Shaping a minibinder against a bacterial cupin

The binder covers a surface of loops and short stretches of strand on a bacterial cupin type-2 domain-containing protein, where nonpolar side chains lie among polar and charged ones. All structures and outcomes described here are computed predictions, and none comes from an experiment.

Target sequence: MEKEAKSGVFGLGEKNVAYQKYFIGQSYLNSLAGGDDIDVNVANVTFEPGCRNNWHIHHDGYQILLVTGGEGWYQEAGKPARLLHAGDAVTIHEGVKHWHGATKDSWFSHVAITKGTSEWCEPVDDEAYAKLG

Starting binder, 65 residues long: QQSEAEREEIFKNAMEYIEENPDDAEEAIKQLKQMISPKRIIRFAKENGKEEEILKLLKKVEASQ

The two are predicted to dock like this:
Amino acid sequence: MEKEAKSGVFGLGEKNVAYQKYFIGQSYLNSLAGGDDIDVNVANVTFEPGCRNNWHIHHDGYQILLVTGGEGWYQEAGKPARLLHAGDAVTIHEGVKHWHGATKDSWFSHVAITKGTSEWCEPVDDEAYAKLG
Amino acid sequence: QQSEAEREEIFKNAMEYIEENPDDAEEAIKQLKQMISPKRIIRFAKENGKEEEILKLLKKVEASQ
């Protein structure tokens, strides 16, 4: 627990208000950059063990994940899930249906850099998630 | 641009969160202020019929800083 990087260097922040309705389990959000003068949102997102977002798609933009702690899954529709650790990076291009979240036994934290709008789809199936390990 | 549409979605999600969690309204507004400028928050509030409620919350959050 003390050795597990729950939120990483950028901090836990607060319970996720902005996007929690699209998550299974508890997540936390610490906004790092945004506002009037830029067209991206940069936030540190932390997932409790078992927490993951729904399948979703970014339109007119992209999302970049910079993993800052723990272990998590990243999966694109039609492809096997990929295990991520601190230091890993993922670029999610426009139109790619995907999800990400913690493993069932670990906290997971990443910085998200997001441009555009998000289309939120179905929750990640419980049985499929449990089979990932 | 597309960032403006995302900011409005964040605002609407926060309003929905506050409705479901009224005791956490000030904390929700604190997070919202980190992501969206006060001018945008007030504009979205007007467009969504929430101006009076949101102005009161913004004042409470600013007074408690």

Each round makes one or two swaps in the parent sequence, meaning the best binder found so far.

Problem: What do Q1G, at the binder's N-terminus, and S37V, in the loop after helix 2, do together?

Solution: The pair scores above the starting design and is carried forward. Binder Q1 only grazes target D39, whereas G1 forms backbone-to-backbone hydrogen bonds with target G35, I38 and V40. V37 gives up the serine's hydrogen bond to target D36. Glycine's flexibility may let the terminus settle against this target loop, though neither swap is tested alone.

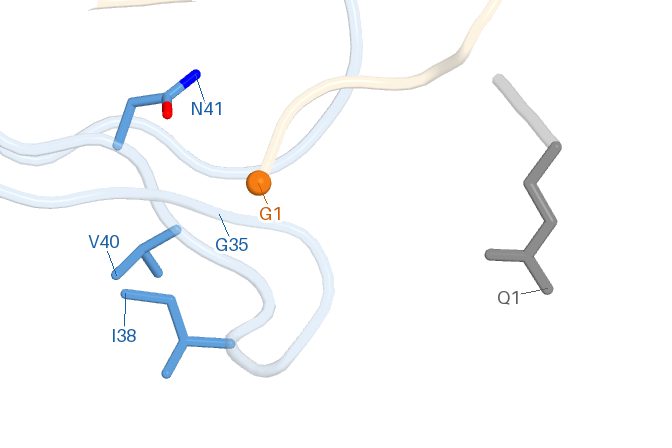
Q1G beside target G35, I38, V40 and N41, with the old binder laid onto the new pose, the old side chain gray, the new residue orange and target residues blue. Throughout, dashed lines are the polar contacts of just the one model drawn; the text goes by what most predictions agree on, which may be fewer bonds.

Problem: How does helix 2 take K30H with M35R?

Solution: The variant scores far below the parent sequence. In the parent, K30 forms a salt bridge with target E14, and M35 rests on target A18, Y19 and L29. The variant cannot be placed reliably, so its contacts are unknown. Pushing a charge into methionine's nonpolar patch is one plausible cause.

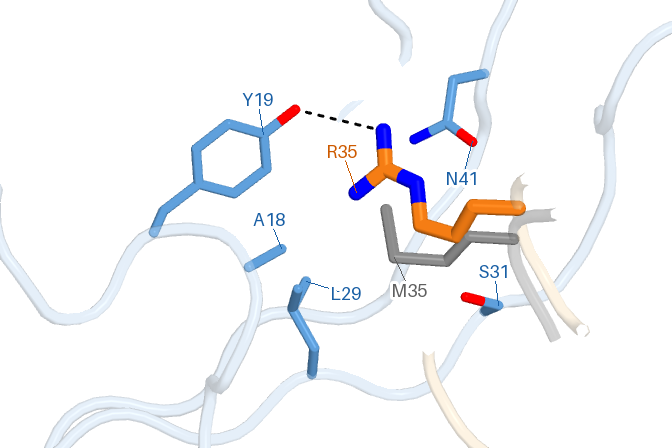
M35R with target A18, Y19, L29, S31 and N41.

Problem: What follows from E9Q and N13D in helix 1?

Solution: The modelled interaction gets much weaker. Binder E9 hydrogen-bonds to target Y22, and N13 to the backbone of target A18, but no trustworthy arrangement emerges for their replacements. Aspartate lacks asparagine's hydrogen-bond donor, which could matter, although E9Q may share the blame.

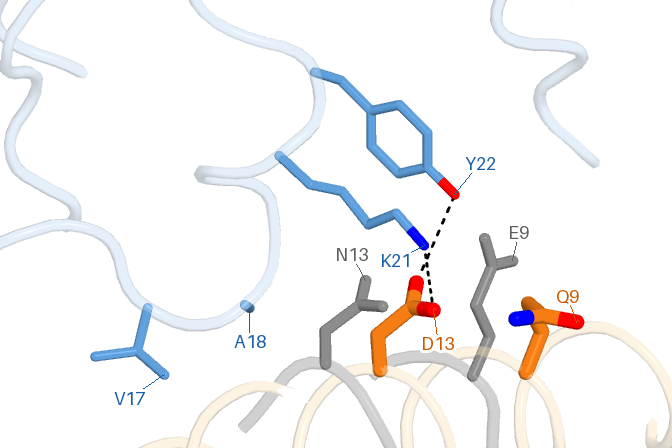
N13D and E9Q with target V17, A18, K21 and Y22.

Problem: What does E27S do in helix 2?

Solution: It is superior by the score and joins the parent sequence. Binder E27 holds a negative charge close to target E14, while the small, neutral serine only brushes that residue. Relief of charge repulsion is the likely benefit.

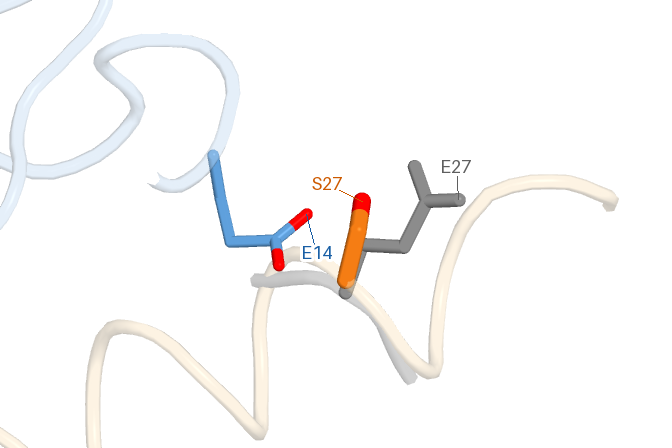
E27S beside target E14.

Problem: How does Q2Y fare in the N-terminal loop?

Solution: It scores about level with the parent sequence and is not adopted. Tyrosine lies against target N41, as glutamine does, but loses the hydrogen bond to target Y19. Either that bond matters little or the ring makes up for it.

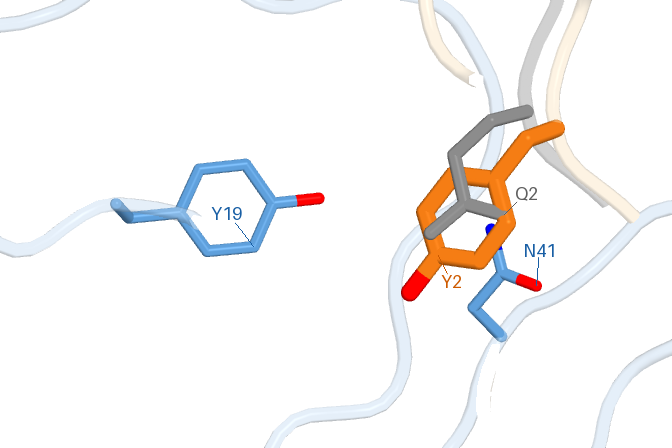
Q2Y with target Y19 and N41.

Problem: What happens with I10V in helix 1 and Q34H in helix 2?

Solution: The pair is inferior by the score. The shorter V10 still meets target A18 and Y19, and H34 keeps glutamine's hydrogen bonds to target N30 and the S31 backbone, so the local contacts explain little. Nearby, binder Q31 loses its bond to the backbone of target K15 and its contact with target L29, which may contribute.

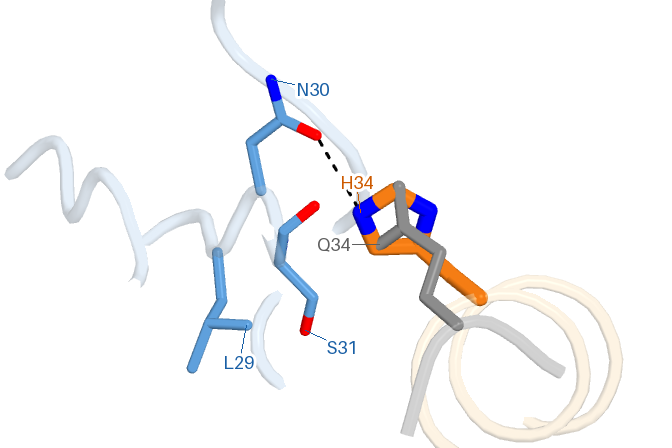
Q34H with target L29, N30 and S31.

Problem: How does helix 1 respond to I10P?

Solution: This swap is expected to reduce affinity sharply. Isoleucine sits against target A18 and Y19, which proline hardly reaches, and binder G1 loses its backbone bonds to target G35, I38 and V40. Proline cannot donate a helical backbone hydrogen bond, so it probably distorts the helix and displaces the terminus.

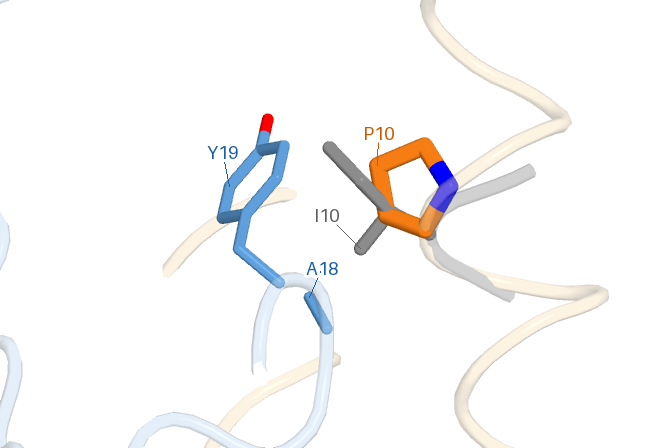
I10P with target A18 and Y19.

Problem: What if I10V is paired with Q31M in helix 2?

Solution: The score is essentially unchanged, and the parent sequence stays. V10 again contacts target A18 and Y19. M31 trades glutamine's hydrogen bonds to the backbone of target K15, V17 and A18 for packing along target E14, N16, V17 and A18, while still touching L29. The broader packing may offset the lost bonds.

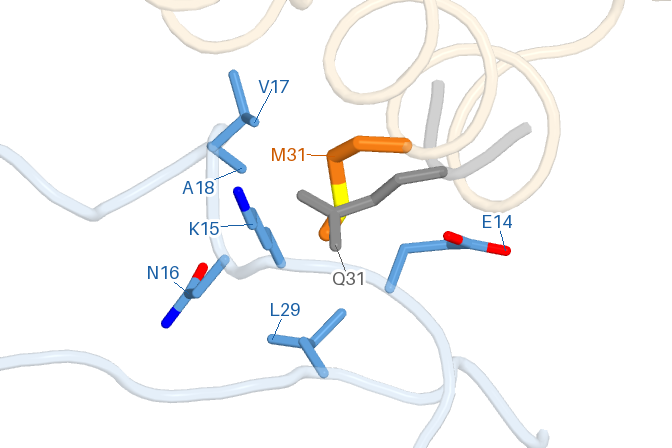
Q31M with target E14 through A18 and L29.

Problem: What comes of the neighbouring helix 2 swaps K30M and Q31F?

Solution: The modelled interaction stays about as strong, and neither swap is kept. M30 leans on target E14 as lysine does. F31 cannot form glutamine's hydrogen bonds, but covers target N16 through Y19 as well as L29. Again, nonpolar contact seems to substitute for polar bonds without a net gain.

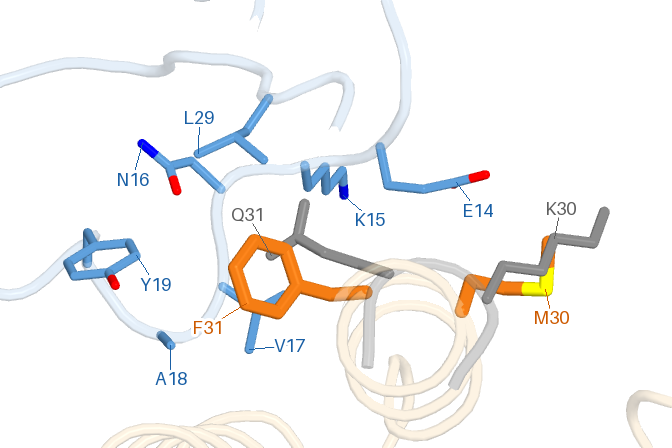
Q31F and K30M with target E14 through Y19 and L29.

Problem: How does Q31M fare alongside E9Y in helix 1?

Solution: This round scores below the parent sequence. Y9 retains a hydrogen bond to target Y22 and adds packing against it. M31 forfeits glutamine's bonds to the target backbone, and this time lies only against target V17 and A18. Either that smaller footprint or the loss of glutamate could be responsible.

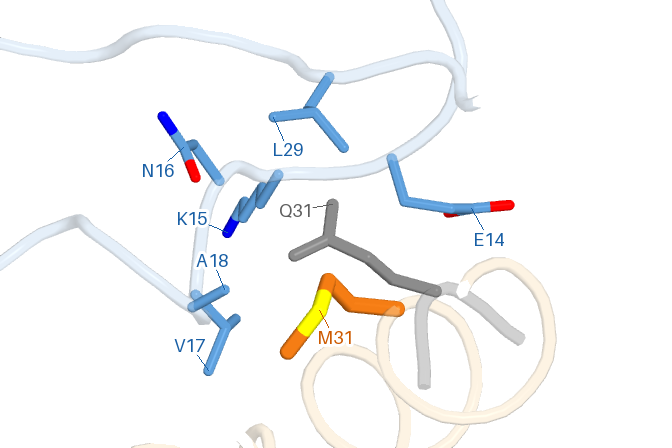
Q31M among target E14, K15, N16, V17, A18 and L29.

Problem: What is the effect of R7G in helix 1 with R40Q in helix 3?

Solution: The variant is far inferior by the score. Both arginines form salt bridges with target D36, and neither replacement holds a lasting contact with the target. Pairing with this aspartate appears important, although glycine may also loosen helix 1, and the two swaps cannot be judged separately.

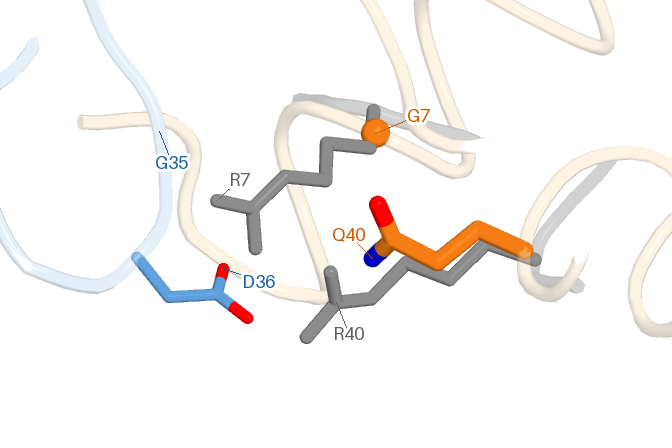
R7G and R40Q with target G35 and D36.

Problem: What do Q2I near the N-terminus and A28L in helix 2 bring?

Solution: The modelled interaction gets much weaker. I2 stays against target N41 but drops the hydrogen bond to target Y19, which binder E6 picks up. L28 touches target V17, as alanine does. These contacts do not account for so large a fall, though leucine might crowd a space suited to alanine.

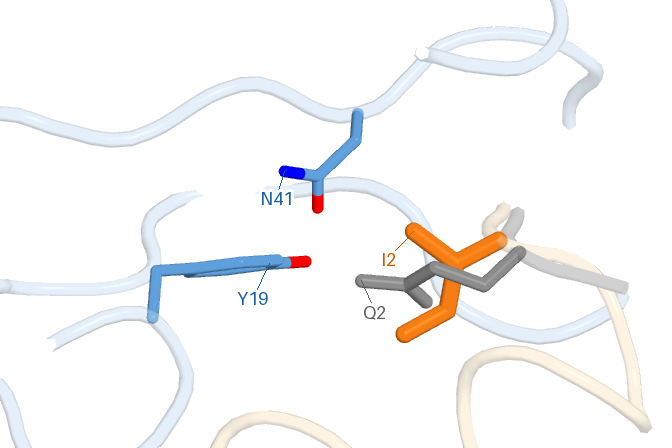
Q2I with target Y19 and N41.

Problem: What does E9H do on its own in helix 1?

Solution: It is expected to reduce affinity. Histidine preserves the hydrogen bond to target Y22 and adds packing there, yet binder G1 loses its bonds to target G35 and I38, and binder Q2 its bond to target Y19. A ring here may shift the binder, or glutamate's charge may suit the nearby target K21.

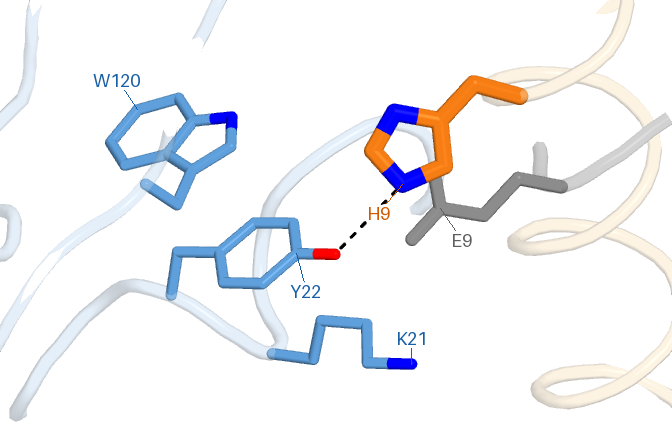
E9H with target K21, Y22 and W120.

Problem: How do Q2E in the N-terminal loop and Y17L in helix 1 turn out?

Solution: Together they score below the parent sequence. E2 hydrogen-bonds to target N41 instead of target Y19, while binder L17 takes over tyrosine's contact with target V17. An added negative charge near target D39 could be unfavorable, but the cause is not isolated.

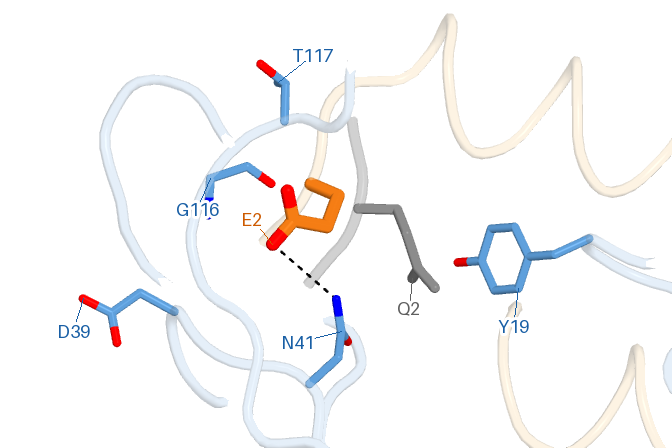
Q2E with target Y19, D39, N41, G116 and T117.

Problem: What results when helix 1 carries both E9Y and Y17F?

Solution: The design scores far below the parent sequence. Y9 keeps the bond to target Y22 and rests against it, and F17 maintains the contact with target V17. The losses lie elsewhere: binder G1 lets go of target V40, and binder Q2 and M35 lose their bond and packing, respectively, with target Y19. As with E9H, a ring at position 9 may unsettle distant contacts.

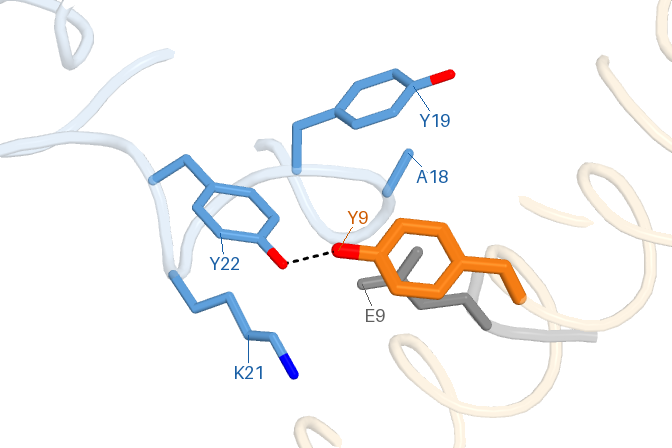
E9Y with target A18, Y19, K21 and Y22.

Problem: Where do K30V and Q34Y in helix 2 lead?

Solution: They are expected to reduce affinity greatly. Valine scarcely reaches target E14, on which lysine rests. Y34 loses glutamine's hydrogen bonds to target N30 and the S31 backbone, and merely skims S31. Both positions lose their hold, and valine's modest helix propensity may add to the cost.

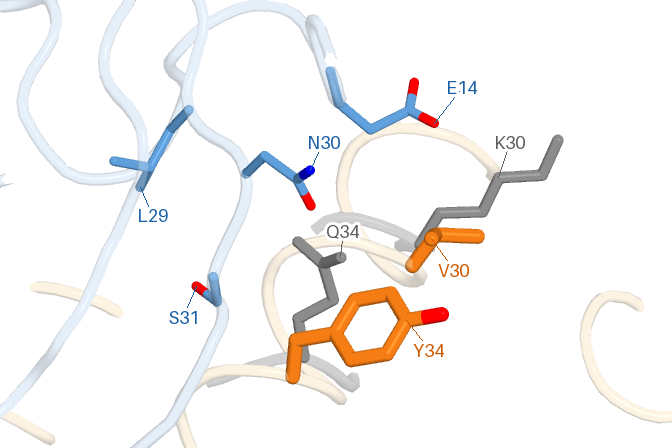
Q34Y and K30V with target E14, L29, N30 and S31.

Problem: What happens with Y17S in helix 1 and K30R in helix 2?

Solution: The modelled interaction gets stronger, and both swaps are kept. Binder S17 still touches target V17, and R30 adds a salt bridge to the existing packing against target E14. Binder A14 now meets target V17, while binder Q31 gains packing and a backbone hydrogen bond at target E14. The charge pair and a closer fit around the smaller serine may both help.

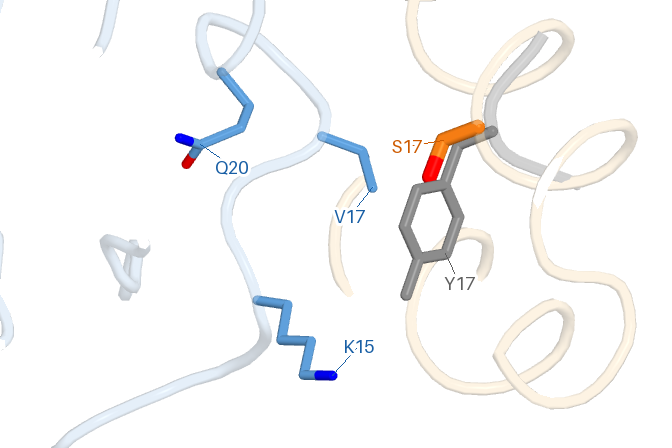
Y17S with target K15, V17 and Q20.

The best design overall carries Q1G, Y17S, E27S, K30R and S37V. It scores far above the starting binder, and its interface is predicted with confidence.

Final sequence: GQSEAEREEIFKNAMESIEENPDDAESAIRQLKQMIVPKRIIRFAKENGKEEEILKLLKKVEASQ

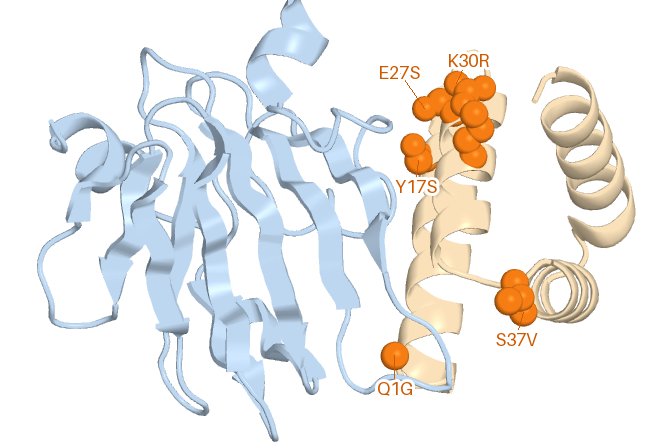
The whole final complex, with the target pale blue, the binder pale orange and side chains that differ from the start as orange spheres.

What does this target want from a binder? The predictions favor a nonpolar centre, with binder I10 and M35 against target A18 and Y19, M35 also on target L29, and small residues at binder positions 14, 17 and 28 around target V17. They also favor charges that complement the target's acidic residues: arginines at binder positions 7 and 40 for D36, and arginine at 30 with a neutral serine at 27 for E14.

Hydrogen bonds complete the modelled interface. Binder G1 pairs with the target backbone at G35 and I38, E9 reaches target Y22, N13 the backbone of target A18, and Q34 target N30 and S31. Binder Q31 bonds along the backbone of the target loop from E14 to A18. Methionine or phenylalanine there is tolerated in some pairings, as are valine at 10 and, on its own, tyrosine at 2, but none brings a gain.

The single swaps argue against proline at binder position 10, histidine at 9 and glutamate at 27. With less certainty, because the swaps come in pairs, the predictions also disfavor tyrosine at 9, aspartate at 13, a ring at 34, arginine at 35, extra bulk at 28, isoleucine or glutamate at 2, and leaving target D36 without its positive partners.